The target is the acyl-CoA-binding protein of Deinococcus, and the binder is an antibody Fv. The site is a largely helical surface where tyrosines and aliphatic side chains lie among glutamines and lysines. All structures here are models, and every effect on binding is a prediction drawn from them.

Target sequence: MTSDIQAAFVRAQQDAQTLSKKPSNDVMLRLYALYKQGSGGDAGTERPGGFDFVGAAKYDAWDALRGKSTEDAQREYIELVRSLQAGS

Starting Fv: VH: EVQLVESGGGLIQPGGSLRLSCAASGLTVDFERMSWVRQAPGKGLEWVSVLGWGGFTNYAGSVKGRFTISRDNSKNTLYLQMNSLRAEDTAVYYCARMDLVLFRDVWGQGTTVTVSS VL: DIQMTQSPSSLSASVGDRVTITCRASQSIDDDLNWYQQKPGKAPKLLIYAASTLQSGVPSRFSGSGSGTDFTLTISSLQPEDFATYYCQQDGRLPSVTFGPGTKVDIK

The predicted pose of the binder on its target:
Amino acid sequence: MTSDIQAAFVRAQQDAQTLSKKPSNDVMLRLYALYKQGSGGDAGTERPGGFDFVGAAKYDAWDALRGKSTEDAQREYIELVRSLQAGS
Amino acid sequence: EVQLVESGGGLIQPGGSLRLSCAASGLTVDFERMSWVRQAPGKGLEWVSVLGWGGFTNYAGSVKGRFTISRDNSKNTLYLQMNSLRAEDTAVYYCARMDLVLFRDVWGQGTTVTVSS
Amino acid sequence: DIQMTQSPSSLSASVGDRVTITCRASQSIDDDLNWYQQKPGKAPKLLIYAASTLQSGVPSRFSGSGSGTDFTLTISSLQPEDFATYYCQQDGRLPSVTFGPGTKVDIK
Repeated sequence: MTSDIQAAFVRAQQDAQTLSKKPSNDVMLRLYALYKQGSGGDAGTERPGGFDFVGAAKYDAWDALRGKSTEDAQREYIELVRSLQAGS
Repeated sequence: EVQLVESGGGLIQPGGSLRLSCAASGLTVDFERMSWVRQAPGKGLEWVSVLGWGGFTNYAGSVKGRFTISRDNSKNTLYLQMNSLRAEDTAVYYCARMDLVLFRDVWGQGTTVTVSS
Repeated sequence: DIQMTQSPSSLSASVGDRVTITCRASQSIDDDLNWYQQKPGKAPKLLIYAASTLQSGVPSRFSGSGSGTDFTLTISSLQPEDFATYYCQQDGRLPSVTFGPGTKVDIK
């Protein structure tokens, strides 16, 4: 929406990868899903093949956010990263 | 099936440049935390560089300023641009998705870089 | 940066032996420690993640323990296919990845 939210989203993406402690697996998966939804919207129709279990899990987490606006996903991503920074 | 295939290795003189490629199939490099890991002959594994989601990059101190990791999403390909090559850069270079979420790694078979006069 | 050390650098062992390899991080990485196996000419294979969790398909004779700075990989009864080099690797201190120097397990 505004350039301020987009700039904060980009900043949060970098901050997520410089956290002093790696978040739990569930939180990492949620960060990924919010990143995808906030970057490009709803998941496309191509789910990764059956041998890429990681890709499939990531796609399913992203697809669960279907219908969430890119701005809402960006705000949730930013809030999640901020909470992880505060809890470290 | 999920595959990473490295290419671009070869023999080069010190001071030269090479670009390594890592073509992905069955996964999308755009949304992965992708790494280059190298192994000199008879030596251990050395992490070289990472490209994370959102364009985050980091490098081992031994290559910082000389190597650049990047990707081309339209080709689903990861790159390592290697400049100012030295004899100690001689190694097999692996491309890897070392997943932090479900811990299912994908590694290529490696491409060999030899830096010799 | 986090430095990783391993001990021993190499060992010779017989089939059936119990083998223990240690890894030390220069600062706490909680349980964010992985173990890899590598055979000559092959890419590394993930054996254990989160210090103690076996990857799917890894035999139960492999086990991992530790947290903080000190970690152990144990092979309870060494098999012929276990002769390889073993690396620890930290992934708990973003933004970097660090491998240990490796431990070579040779047949006696």

Heavy- and light-chain residues carry the prefixes H: and L:, and target residues carry none. Numbering runs sequentially along each chain, not by an antibody scheme. Each candidate is made from, and compared with, the best design so far, called the parent.

The first candidate is H:L100→F + H:V101→P, in CDR-H3. H:L100 rests against K22 and M28, while H:V101 touches M28 and L29 and hydrogen-bonds to N25 through its backbone. The resulting complex is predicted to be less tight than the parent's. No reliable pose emerges. Proline removes a backbone NH and phenylalanine adds bulk, so either could be responsible.

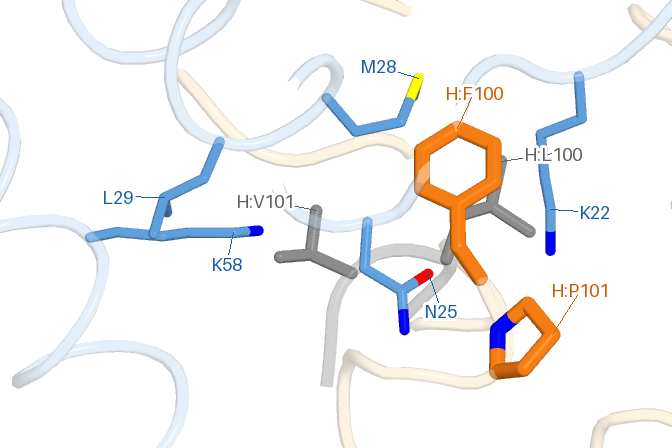
H:L100→F + H:V101→P laid onto the parent's pose near K22, N25, M28, L29 and K58, with old side chains gray, new ones orange and target residues blue. Throughout, dashed lines are the polar contacts of just the one model drawn; the text goes by what most predictions agree on, which may be fewer bonds.

H:R97→L replaces an arginine that forms a salt bridge with D52, touches V54 and lies near the like charge of K58. With this mutation, the binder is expected to bind much as before, and the parent stays. The leucine makes no lasting contact, but H:R104 takes over both the bridge and the proximity to K58, which may explain the even result.

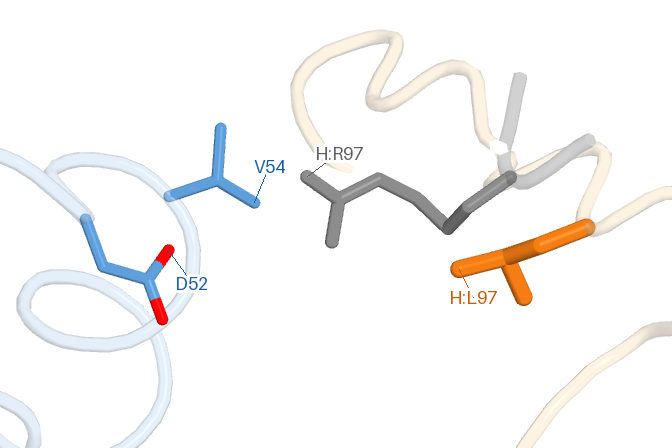
H:R97→L beside D52 and V54.

L:D30→N removes the charge from a CDR-L1 aspartate paired with K21. The change is predicted to hurt binding. The model finds no dependable pose, and since asparagine is nearly the same size, the lost charge is the likely cause.

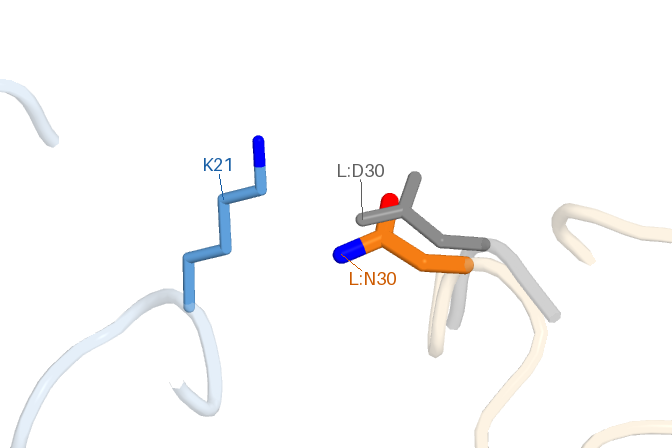
L:D30→N beside K21.

L:G92→L adds a side chain where CDR-L3 just grazes S20, K21 and K22. This variant is computed to bind worse. Its placement is uncertain, though glycine may be what lets the two loops approach comfortably.

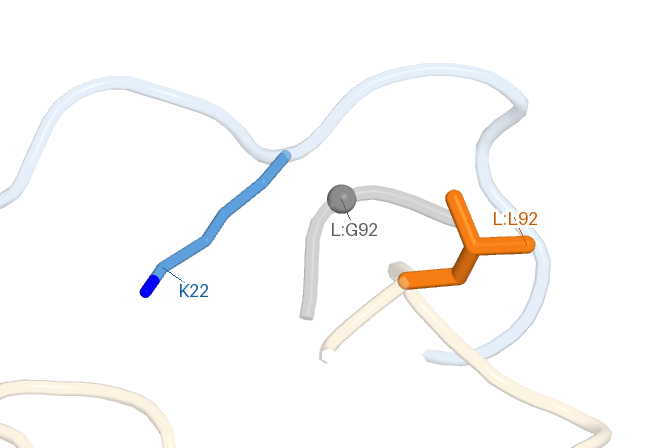
L:G92→L beside K22.

H:L100→V + H:R104→Y alters the leucine against K22 and M28 and an arginine against F53 and V54. When the pair is introduced, predicted binding improves, and this candidate becomes the parent. The pose shifts: H:V100 now meets Y32 and K58, H:V101 hydrogen-bonds to K22 through its backbone, and H:L102 leans on the same lysine. H:Y104 has no stable contact. CDR-H3 may simply sit better this way, but neither mutation can be credited alone.

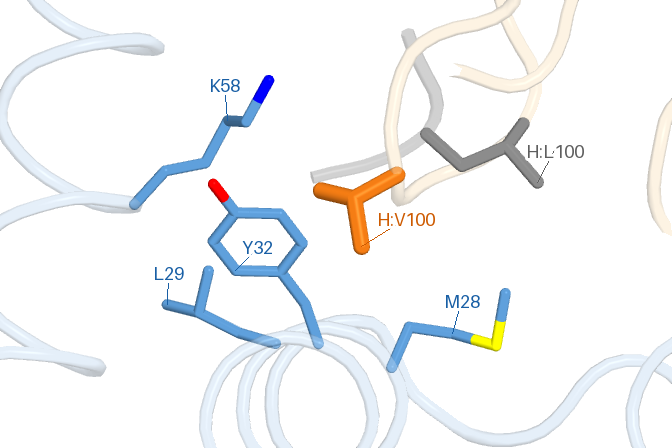
H:L100→V near M28, L29, Y32 and K58, with the earlier binder laid onto the new pose.

In the new pose, H:G54 makes backbone hydrogen bonds to Q13 and Q14, and L:S56 touches F53 and hydrogen-bonds to the backbone of F51. H:G54→L + L:S56→F changes both. The prediction is for far looser binding, with no credible pose. Leucine may crowd the approach of CDR-H2, and phenylalanine lacks serine's hydroxyl, but the two effects cannot be separated.

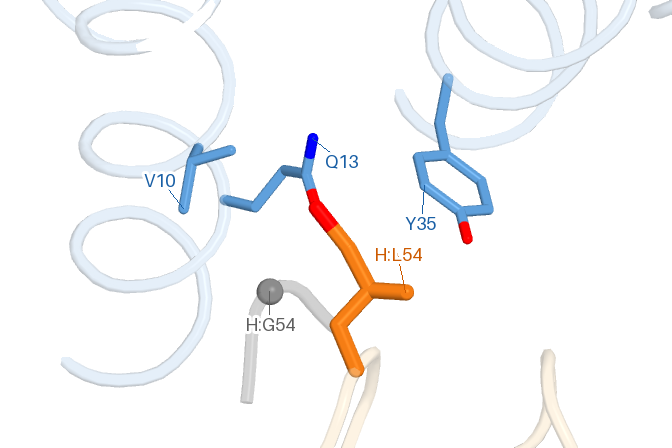
H:G54→L near V10, Q13 and Y35.

H:F56→M + L:G92→K replaces a ring lying across Q14, Q17 and T18 and a glycine now hydrogen-bonded to K22, backbone to backbone. The modeled complex is far weaker than the parent's. Again the pose is unresolved. Losing a flat packing surface could be costly, as could placing a positive charge beside K21 and K22.

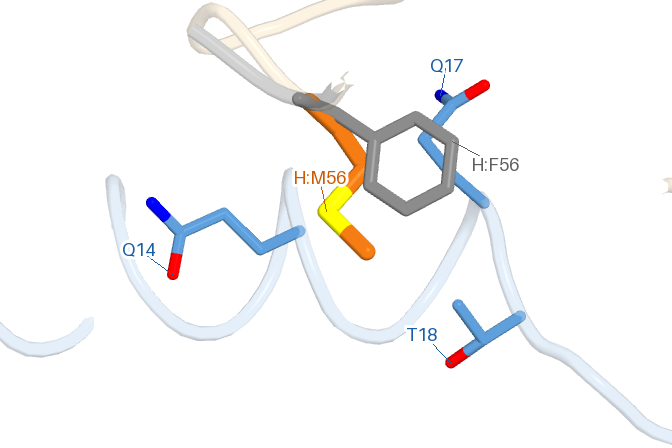
H:F56→M beside Q14, Q17 and T18.

H:V101→L enlarges a residue that touches N25 and hydrogen-bonds to K22 through its backbone. With leucine here, the binder is expected to hold the target more tightly, and the mutation is carried forward. Both contacts persist, H:R97 no longer lies close to K58, and L:S56 loses touch with F53. The contacts do not clearly explain the gain, although leucine may fill the space by N25 more completely.

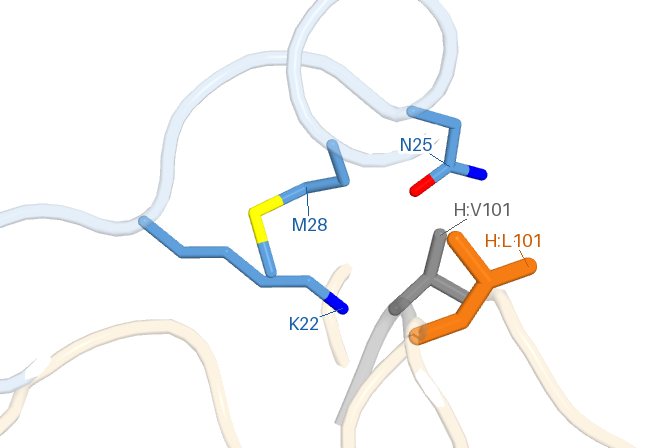
H:V101→L near K22, N25 and M28.

L:G92→Y puts an aromatic ring on the glycine bonded to the K22 backbone. The change is computed to weaken binding. Tyrosine keeps that bond and reaches K21, but L:L94 loses its contact with L19 and its backbone hydrogen bond to S20. The new packing apparently comes at the expense of the neighboring fit.

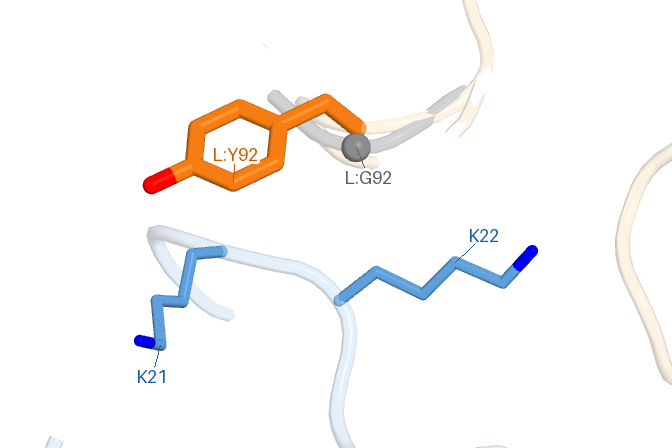
L:G92→Y beside K21 and K22.

H:W53→I + H:D99→M replaces a tryptophan that lies against Y32 and Y35 and bonds to Q17 through its backbone, along with an aspartate paired with K58. This variant is predicted to bind less well. Isoleucine keeps Q17 and Y35 and gains Q13, but loses Y32. Methionine touches V54 and K58 without forming a salt bridge. Either the missing ring or the missing charge could account for the decline.

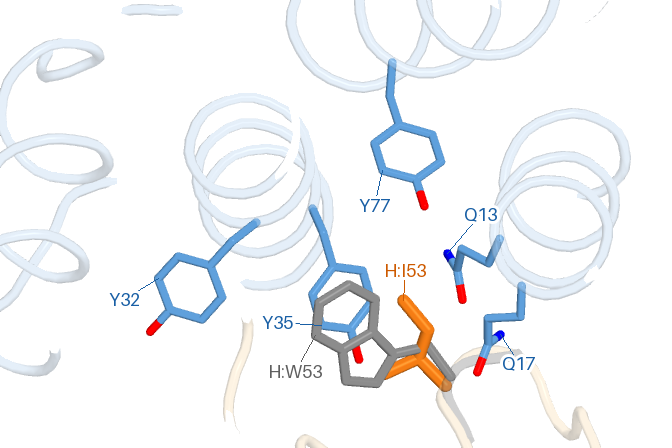
H:W53→I among Q13, Q17, Y32, Y35 and Y77.

H:G52→V adds a branched side chain where CDR-H2 only brushes Q17. When it is introduced, predicted binding falls sharply. Valine presses against Q17 and H:R33 gains a hydrogen bond there, but the backbone bonds from H:W53 to Q17 and from H:G54 to Q13 and Q14 disappear. The added bulk probably pushes the loop off the helix.

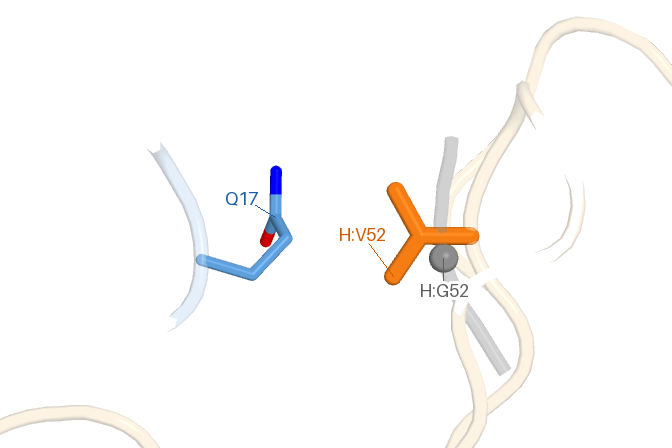
H:G52→V beside Q17.

H:F103→V shrinks a CDR-H3 residue that rests on V54. The model has this candidate binding more loosely. Valine makes no lasting contact, presumably because it is too short, and the bond between L:L94 and S20 is also lost.

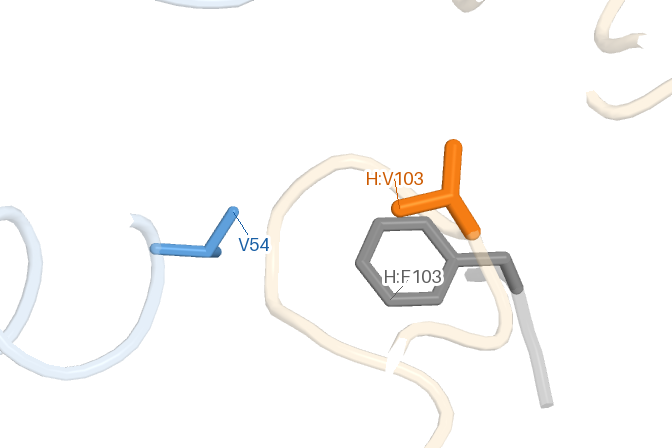
H:F103→V beside V54.

H:L101→G strips the side chain from the residue that touches N25 and bonds to K22. The complex is predicted to be less tight than the parent's. The backbone bond survives, but the N25 contact goes, H:L102 leaves M28 and H:F103 leaves V54. H:E32 replaces H:D99 as the partner of K58. The order of leucine over both valine and glycine suggests that a larger aliphatic side chain here helps seat the loop.

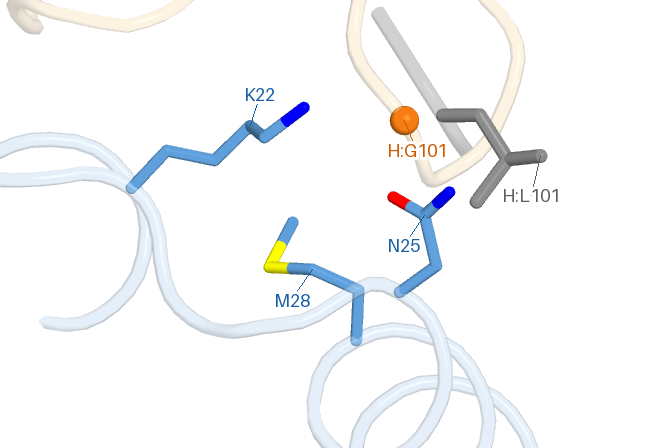
H:L101→G near K22, N25 and M28.

L:G92→L is now tested in the present parent, where the glycine bonds to the K22 backbone. With this mutation, the binder is expected to bind less avidly. Like tyrosine, leucine keeps that bond and touches K21, while L:L94 loses its bond to S20. The repeated pattern suggests that a side chain here distorts the pairing of the two loops.

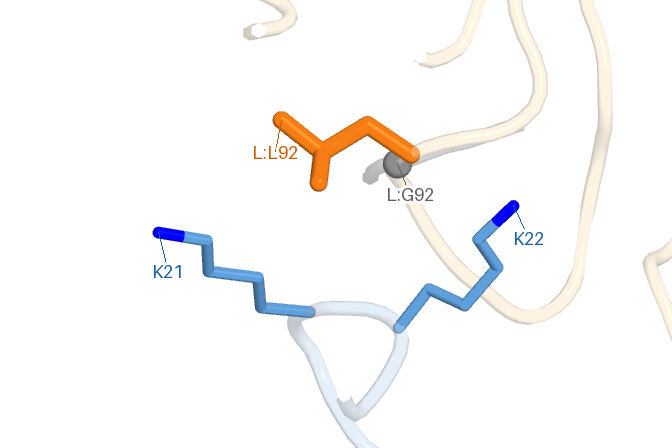
L:G92→L beside K21 and K22.

H:D99→E lengthens the acidic partner of K58 by one methylene. The change is predicted to help binding and is kept. Glutamate preserves the salt bridge and adds packing against V54 and K58, although H:R97 again comes near that lysine. Methionine made similar packing contacts in a paired mutation that fared worse, which is consistent with this position needing both reach and charge.

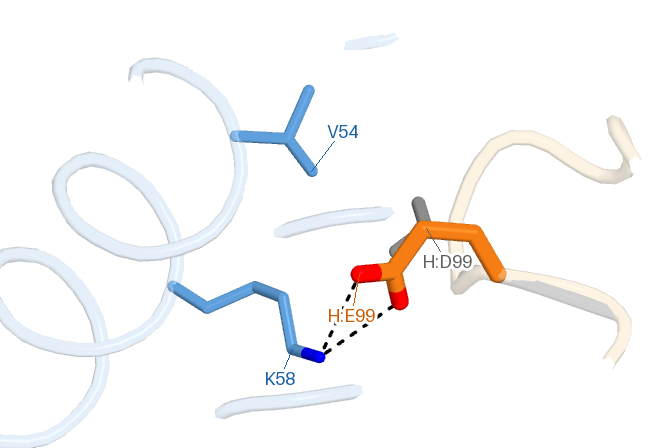
H:D99→E beside V54 and K58.

This candidate is the best overall, combining H:D99→E, H:L100→V, H:V101→L and H:R104→Y. It is predicted to bind far better than the starting Fv, and its interface is modeled with confidence.

Final Fv: VH: EVQLVESGGGLIQPGGSLRLSCAASGLTVDFERMSWVRQAPGKGLEWVSVLGWGGFTNYAGSVKGRFTISRDNSKNTLYLQMNSLRAEDTAVYYCARMEVLLFYDVWGQGTTVTVSS VL: DIQMTQSPSSLSASVGDRVTITCRASQSIDDDLNWYQQKPGKAPKLLIYAASTLQSGVPSRFSGSGSGTDFTLTISSLQPEDFATYYCQQDGRLPSVTFGPGTKVDIK

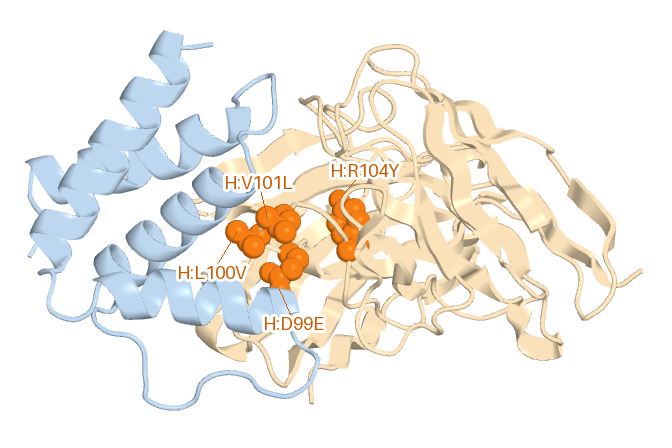
The final complex, with the target pale blue, the binder pale orange and side chains that differ from the start as orange spheres.

The predictions favor a binder that meets this target's lysines with acids: L:D30 at K21, L:D32 and L:D91 at K22, and glutamate rather than aspartate at H:99 for K58. They also favor a hydrophobic CDR-H3, with H:L101 against N25 and the large ring of H:F103 on V54. H:V100 at Y32 and H:L102 at K22 and M28 complete that surface. In CDR-H2, the aromatics H:W53, against Y32 and Y35, and H:F56, across Q14, Q17 and T18, appear worth keeping, although each was changed only as part of a pair.

The models also favor glycine where the binder's backbone runs close to the target: at H:52, at L:92 and, on less direct evidence, at H:54. The changes to avoid are added bulk at those positions, loss of charge opposite the lysines, and shortening of the side chains at H:101 and H:103. On this surface, a new side-chain contact is predicted to be a poor trade when it costs a backbone hydrogen bond.